# A minibinder for a Eubacteriales amino acid-binding protein

The target is an amino acid-binding protein from Eubacteriales.

Target sequence: MIAQISIFAENRKGAMRKLTDVLGNAGIDIIALVTNDSAEFGIVRMIVSDPALAEKRLAQSGYMVHKDLVMAVDLEDRPGGLNRLLASIDESNTNIDYLYISYDRALSVPIAVIHSGDLEELEQCLKNQGYHVRSTGNFI

Starting binder sequence: RRRRRRRSRSDESARKAFLKAMFILVKFIVKEPLSKEEFKEAAKKEVGDSPDPRVLDFLLQLYDFVKDDREFAKDVLEWLKKKLEELER

Modelled complex:
Amino acid sequence: MIAQISIFAENRKGAMRKLTDVLGNAGIDIIALVTNDSAEFGIVRMIVSDPALAEKRLAQSGYMVHKDLVMAVDLEDRPGGLNRLLASIDESNTNIDYLYISYDRALSVPIAVIHSGDLEELEQCLKNQGYHVRSTGNFI
Amino acid sequence: RRRRRRRSRSDESARKAFLKAMFILVKFIVKEPLSKEEFKEAAKKEVGDSPDPRVLDFLLQLYDFVKDDREFAKDVLEWLKKKLEELER
């Protein structure tokens, strides 16, 4: 399991730049980012180099921010890697809320980031199938 | 332009209605734990039986945002309350 930062914010002009300025001024690298928006609001989810500092600095800047646990699993860097992972998840009889792709630059490894209510069950299932599931601090 | 002014008023009205729905739904979570299915049913009552799928999906994302930390849910509830007060004046 690794930490994800979730931020609730209004969709206003320049909102993403202001948010990323807070992280950049703190020396925090953004490794992955995904958004889910309505017309007026958004939830921004990130994997960052220092989640504890990011949460602290974003909260000090007035953002509604929360740290979540997510699963990060290494993908084969060849055609079909994601499809095979999705087939394995289907076999686990677990549900996922969402999935997105990131990349470990140091190891040149694609990463699937997964949020689920069944993370412990999903993690065990994927490890039993031979997947490498990342722990806190291993993703940077 | 008249169409643009109408859309601005429609956007403000929709924003207020959406803020109200989020406030009510987060208030339920603060009061007692809800399952995802209980929350989904409550959300449909607030935004209609056949909502835009993106609206329901966002509300489910809001559920995931607050469901595991009641003190954080209280902070989100207070933030929503302040935003509603800004609109109602």

All structures, and all effects of mutations on binding, are computed rather than measured.

## 1. p.Met22Glu and p.Asp69Arg

In the starting binder, Met22 of helix 1 rests against target Phe8 and Phe41, while the loop residue Asp69 meets target His66. The variant is predicted to bind far more weakly and is dropped. Its placement is uncertain. Burying a carboxylate between aromatic rings is plausibly costly, but Arg69 may also contribute.

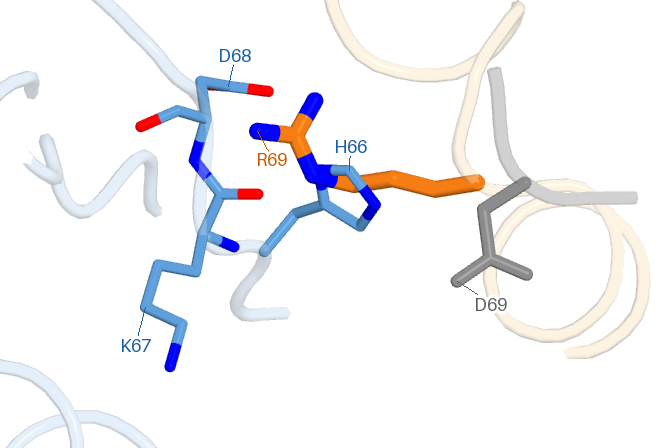
p.Asp69Arg, overlaid on the earlier pose, with the old side chain gray, the new one orange, and target His66, Lys67 and Asp68 blue. The close-ups each come from a single predicted structure, whose polar contacts are dashed; only those that persist from model to model count as bonds in the text.

## 2. p.Leu62Tyr and p.Lys67Pro

On binder helix 3, Leu62 contacts target Phe8, and Lys67 grazes target His115. The pair is expected to hurt badly, and no reliable complex emerges. Tyrosine may crowd the interface, proline may distort the helix, or both.

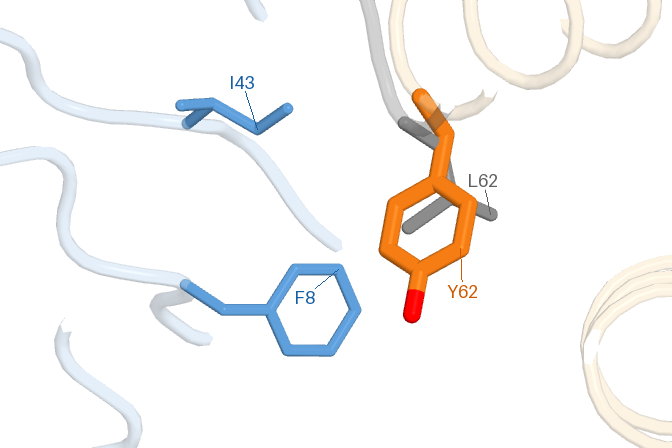
p.Leu62Tyr beside target Phe8 and Ile43.

## 3. p.Phe58His

Phe58, also on helix 3, nestles among target Phe8, Asn36 to Ser38, and Phe41 to Ile43. Histidine comes out behind in the prediction. Of these partners it retains only Ser38, although binder Val76 now reaches target Met64. The smaller, more polar ring probably covers this patch poorly.

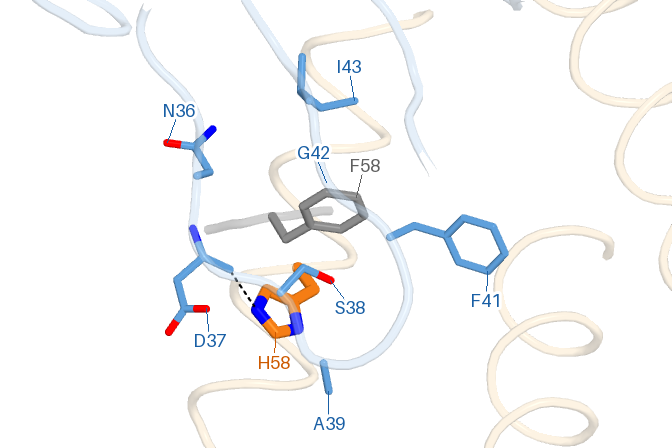
p.Phe58His among target Asn36, Ser38, Phe41 and Ile43.

## 4. p.Lys36Asn and p.Gln61Asp

Lys36 of helix 2 just brushes target Asp97; Gln61 of helix 3 touches target Asn36 and hydrogen-bonds to target Arg45. Predicted binding is about the same, so the starting design remains the incumbent.

Binder Asn36 finds no lasting partner. Asp61 forms a salt bridge with target Arg45, hydrogen-bonds to target Asn36 and touches target Ile43, apparently trading one polar arrangement for another of similar worth.

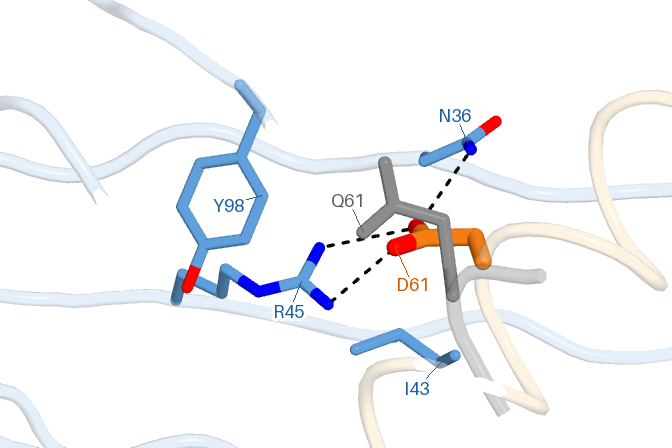
p.Gln61Asp with target Asn36, Ile43, Arg45 and Tyr98.

## 5. p.Arg15Asp and p.Phe65Ser

Arg15 of helix 1 forms salt bridges with target Glu10 and Glu40, while Phe65 of helix 3 covers target Ser6, Ile7, Phe8 and Ile43. Together the mutations are predicted to be harmful. With no dependable pose, the cause is conjecture: aspartate may repel the glutamates, and serine may leave a hydrophobic surface uncovered.

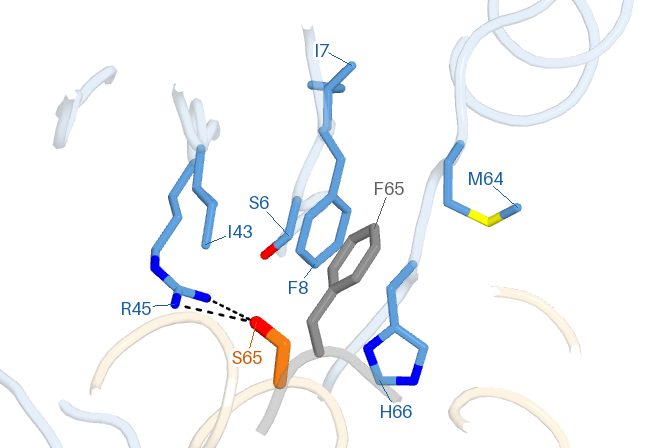
p.Phe65Ser over target Ser6, Ile7, Phe8 and Ile43.

## 6. p.Asp64His and p.Phe65Met

Binder Asp64 lies near the similarly charged target Asp97, and its neighbor Phe65 covers the strands around target Phe8. This variant is predicted to bind more tightly and becomes the incumbent.

His64 has no persistent contact, Met65 lies against target Phe8, Ile43 and His66, and binder Val76 reaches target Phe8. Relief of charge repulsion, the fit of a flexible methionine, or both could explain the gain.

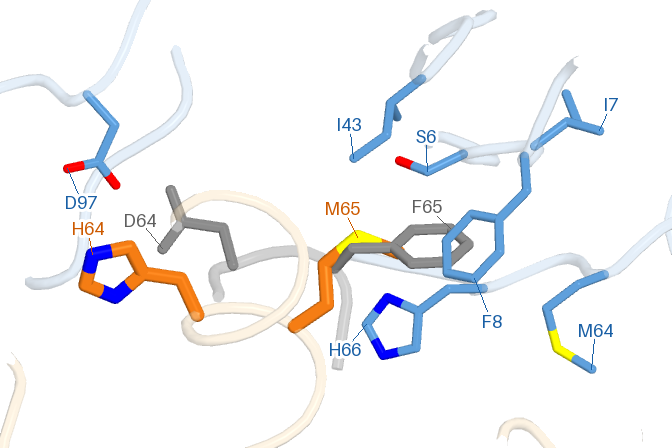
p.Phe65Met and p.Asp64His with target Phe8, Ile43, His66 and Asp97.

## 7. p.Arg7Phe and p.Gln61Asp

Arg7, in a binder loop, sits near another positive charge, target Arg12. Gln61 touches target Ile43 and hydrogen-bonds to target Arg45. The variant comes out level in the prediction and is not kept.

Phe7 makes no steady contact, Asp61 again engages target Asn36 and Arg45, and binder Trp79 picks up target Ala9. Removing a like charge evidently does not guarantee a gain.

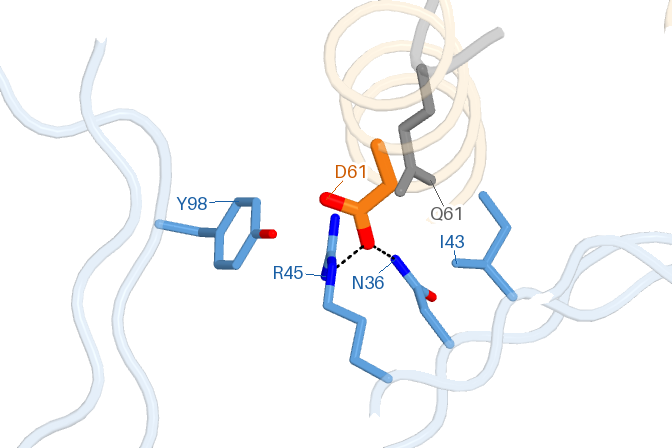
p.Gln61Asp near target Asn36 and Arg45.

## 8. p.Arg15Tyr and p.Phe58Trp

The incumbent's Arg15 pairs with target Glu10 and leans on target Phe41; its Phe58 covers target Phe41, Gly42 and Ile43. The variant comes out far behind in the prediction.

Tyr15 hydrogen-bonds to Glu10 and still meets Phe41, while Trp58 keeps the old partners and adds target Ser38. These contacts do not explain the loss, though the bulkier indole might fit only with strain.

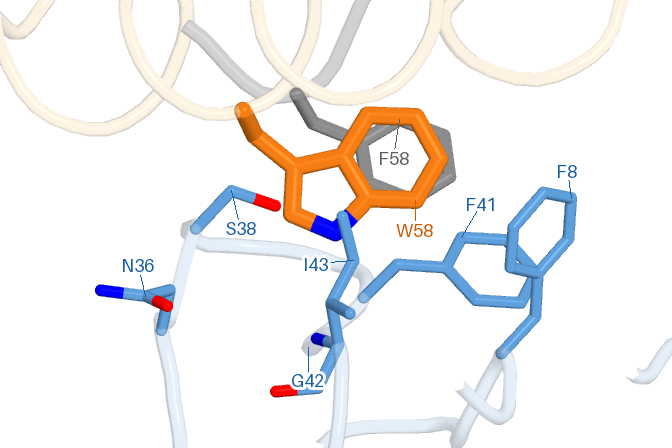
p.Phe58Trp against target Ser38, Phe41, Gly42 and Ile43.

## 9. p.Arg15Tyr and p.Leu19Ile

Both helix 1 residues touch target Phe41, and Arg15 also pairs with target Glu10. The mutations are predicted to be harmless but bring no advantage, so the incumbent stays.

Tyr15 again hydrogen-bonds to Glu10, Ile19 keeps Phe41, and binder Phe72 gains target Phe8. The tolerance of tyrosine here points toward Trp58 as the liability in variant 8, although neither is tested alone.

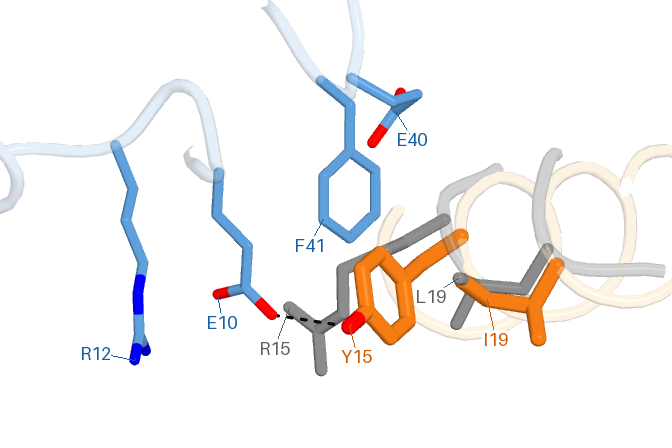
p.Arg15Tyr and p.Leu19Ile with target Glu10, Arg12, Glu40 and Phe41.

## 10. p.Phe72His and p.Trp79Tyr

On helix 4, Phe72 lies along target Met64, Val65 and His66. Trp79 contacts target Phe8, Phe41 and Met64 and hydrogen-bonds to the backbone of target Gly62. The variant is predicted to bind much more weakly.

His72 loses Val65, and Tyr79 keeps the packing without the hydrogen bond. Binder Arg15 and Phe18 both leave target Phe41, with Arg15 moving onto target Glu40. Reduced hydrophobic coverage is a possible cause, attributable to either mutation.

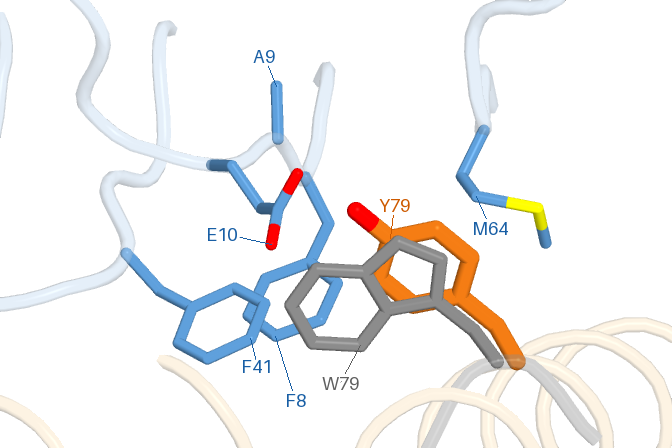
p.Trp79Tyr near target Phe8, Phe41 and Met64, with the old binder overlaid on the new pose.

## 11. p.Gln61His

Binder Gln61 contacts target Ile43 and hydrogen-bonds to target Arg45. Histidine is expected to make little difference and is not adopted. It hydrogen-bonds to target Asn36 and Arg45 and reaches target Tyr98, but gives up Ile43. The added polar bonds may merely repay the cost of displacing water.

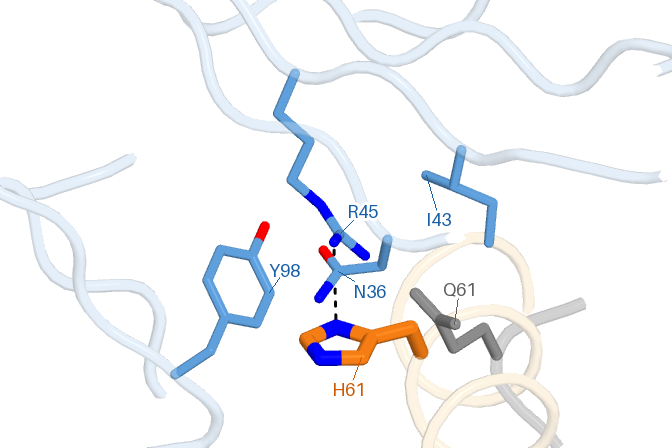
p.Gln61His among target Asn36, Ile43, Arg45 and Tyr98.

## 12. p.Gln61His and p.Trp79Tyr

Gln61, beside target Ile43 and Arg45, now changes together with Trp79, which meets target Phe8, Phe41, Gly62 and Met64. The combination comes out ahead in the prediction, and both mutations are carried forward.

His61 engages target Asn36, Arg45 and Tyr98, while Tyr79 preserves the hydrophobic contacts. Binder Arg15 and Phe18 shift as in variant 10, so that shift alone seems not to be damaging. Comparison with variant 11 suggests that Tyr79 helps, at least alongside His61, perhaps because the smaller ring seats more easily. His72 thus becomes the likelier problem in variant 10.

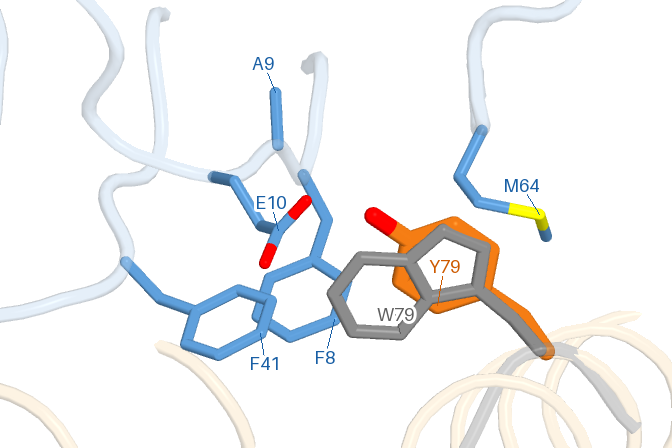
p.Trp79Tyr with target Phe8, Glu10, Phe41 and Met64, the old binder superimposed on the new pose.

## 13. p.Leu87Ala

Leu87, near the end of helix 4, has no regular contact with the target. Shortening it is predicted to be helpful, and this variant becomes the incumbent. Ala87 also stays clear of the target, but binder Arg7 gains a salt bridge to target Glu10. The effect is presumably indirect; local contacts do not explain it.

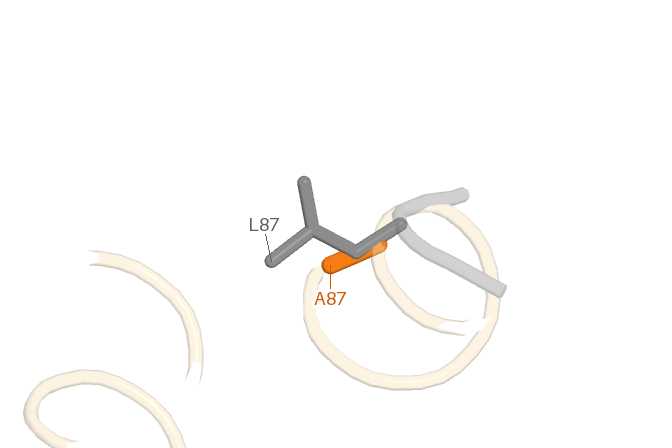
p.Leu87Ala, with no target residue near enough to draw.

## 14. p.Leu62Tyr and p.Asp69Met

Binder Leu62 rests on target Phe8, and binder Asp69 now hydrogen-bonds to target His66. Replacing both is predicted to be very harmful, and the binder cannot be placed with confidence. Tyr62 is shared with variant 2, suggesting crowding, but methionine also removes the carboxylate that suits His66.

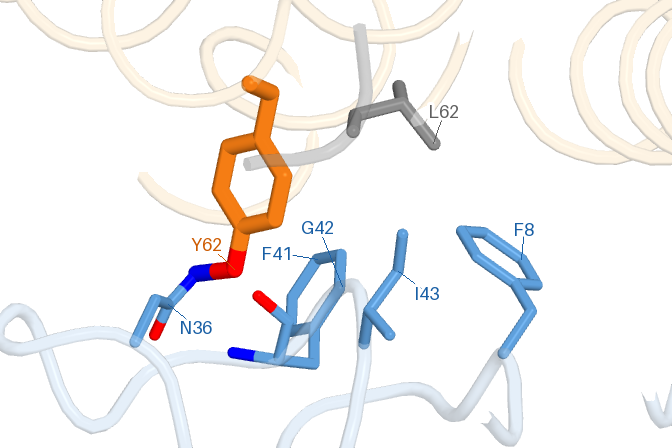
p.Leu62Tyr near target Phe8, Phe41 and Ile43.

## 15. p.Arg1His and p.Asp75Glu

The binder's terminal Arg1 has no stable partner, and Asp75 of helix 4 only skims target Met64. Predicted binding is essentially unchanged, and the incumbent stands. His1 remains free and Glu75 stays marginal, as might be expected of peripheral positions.

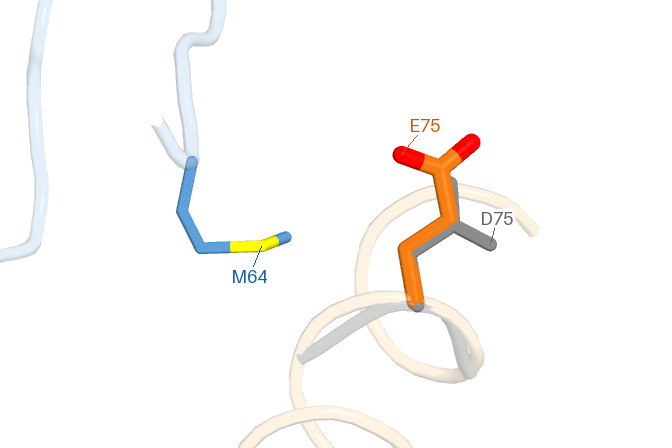
p.Asp75Glu beside target Met64.

## 16. p.Phe72Leu

Binder Phe72 spans target Met64, Val65 and His66. Leucine is expected to hurt and is not retained.

It touches the same residues, and binder Phe18, Met65 and Val76 gain contacts. However, salt bridges disappear from binder Arg7 and Arg15 to target Glu10, and from binder Lys67 to target Asp97. A broad, nonpolar ring may position the whole binder better than leucine or histidine does.

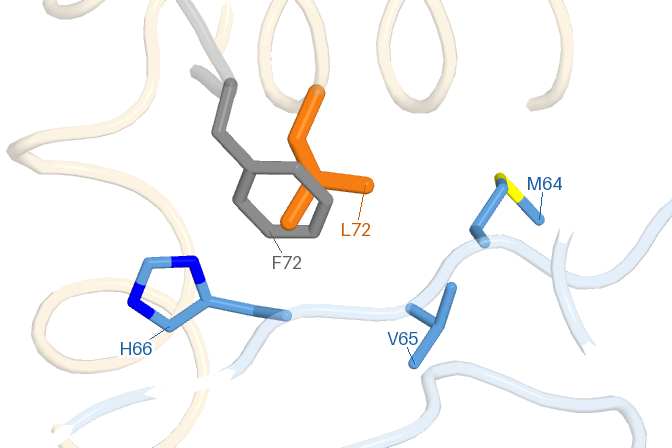
p.Phe72Leu along target Met64, Val65 and His66.

## The resulting design and the target's preferences

The best design is variant 13, carrying p.Gln61His, p.Asp64His, p.Phe65Met, p.Trp79Tyr and p.Leu87Ala. It is predicted to bind far more tightly than the start, with a confidently modelled interface.

Final binder sequence: RRRRRRRSRSDESARKAFLKAMFILVKFIVKEPLSKEEFKEAAKKEVGDSPDPRVLDFLLHLYHMVKDDREFAKDVLEYLKKKLEEAER

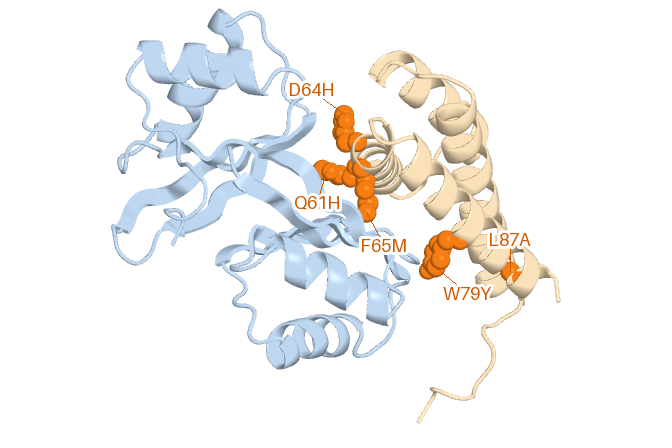
The final complex, with the target pale blue, the binder pale orange and the mutated side chains as orange spheres.

The predictions favor a closely fitted hydrophobic face over target Phe8, Phe41, Ile43 and Met64. Phenylalanine is preferred at binder positions 58 and 72, supported by binder Phe18, Leu19, Met22, Leu62, Met65, Val76, Tyr79 and Leu80.

Around this core, the favored design offers complementary polar groups: Arg7, Arg15 and Lys83 toward target Glu10, Lys67 and a nonacidic residue 64 toward target Asp97, and Asp69 toward target His66. Binder position 61 accepts several hydrogen-bonding partners for target Arg45, with histidine retained alongside Tyr79. Away from the interface, alanine is favored over leucine at position 87.

The predictions argue directly against binder His58 and Leu72. Evidence from paired mutations also counsels caution with extra bulk at 58 or 62, charged or polar side chains at 22, 65 or 72, an acid at 15, replacement of Asp69, and proline in helix 3.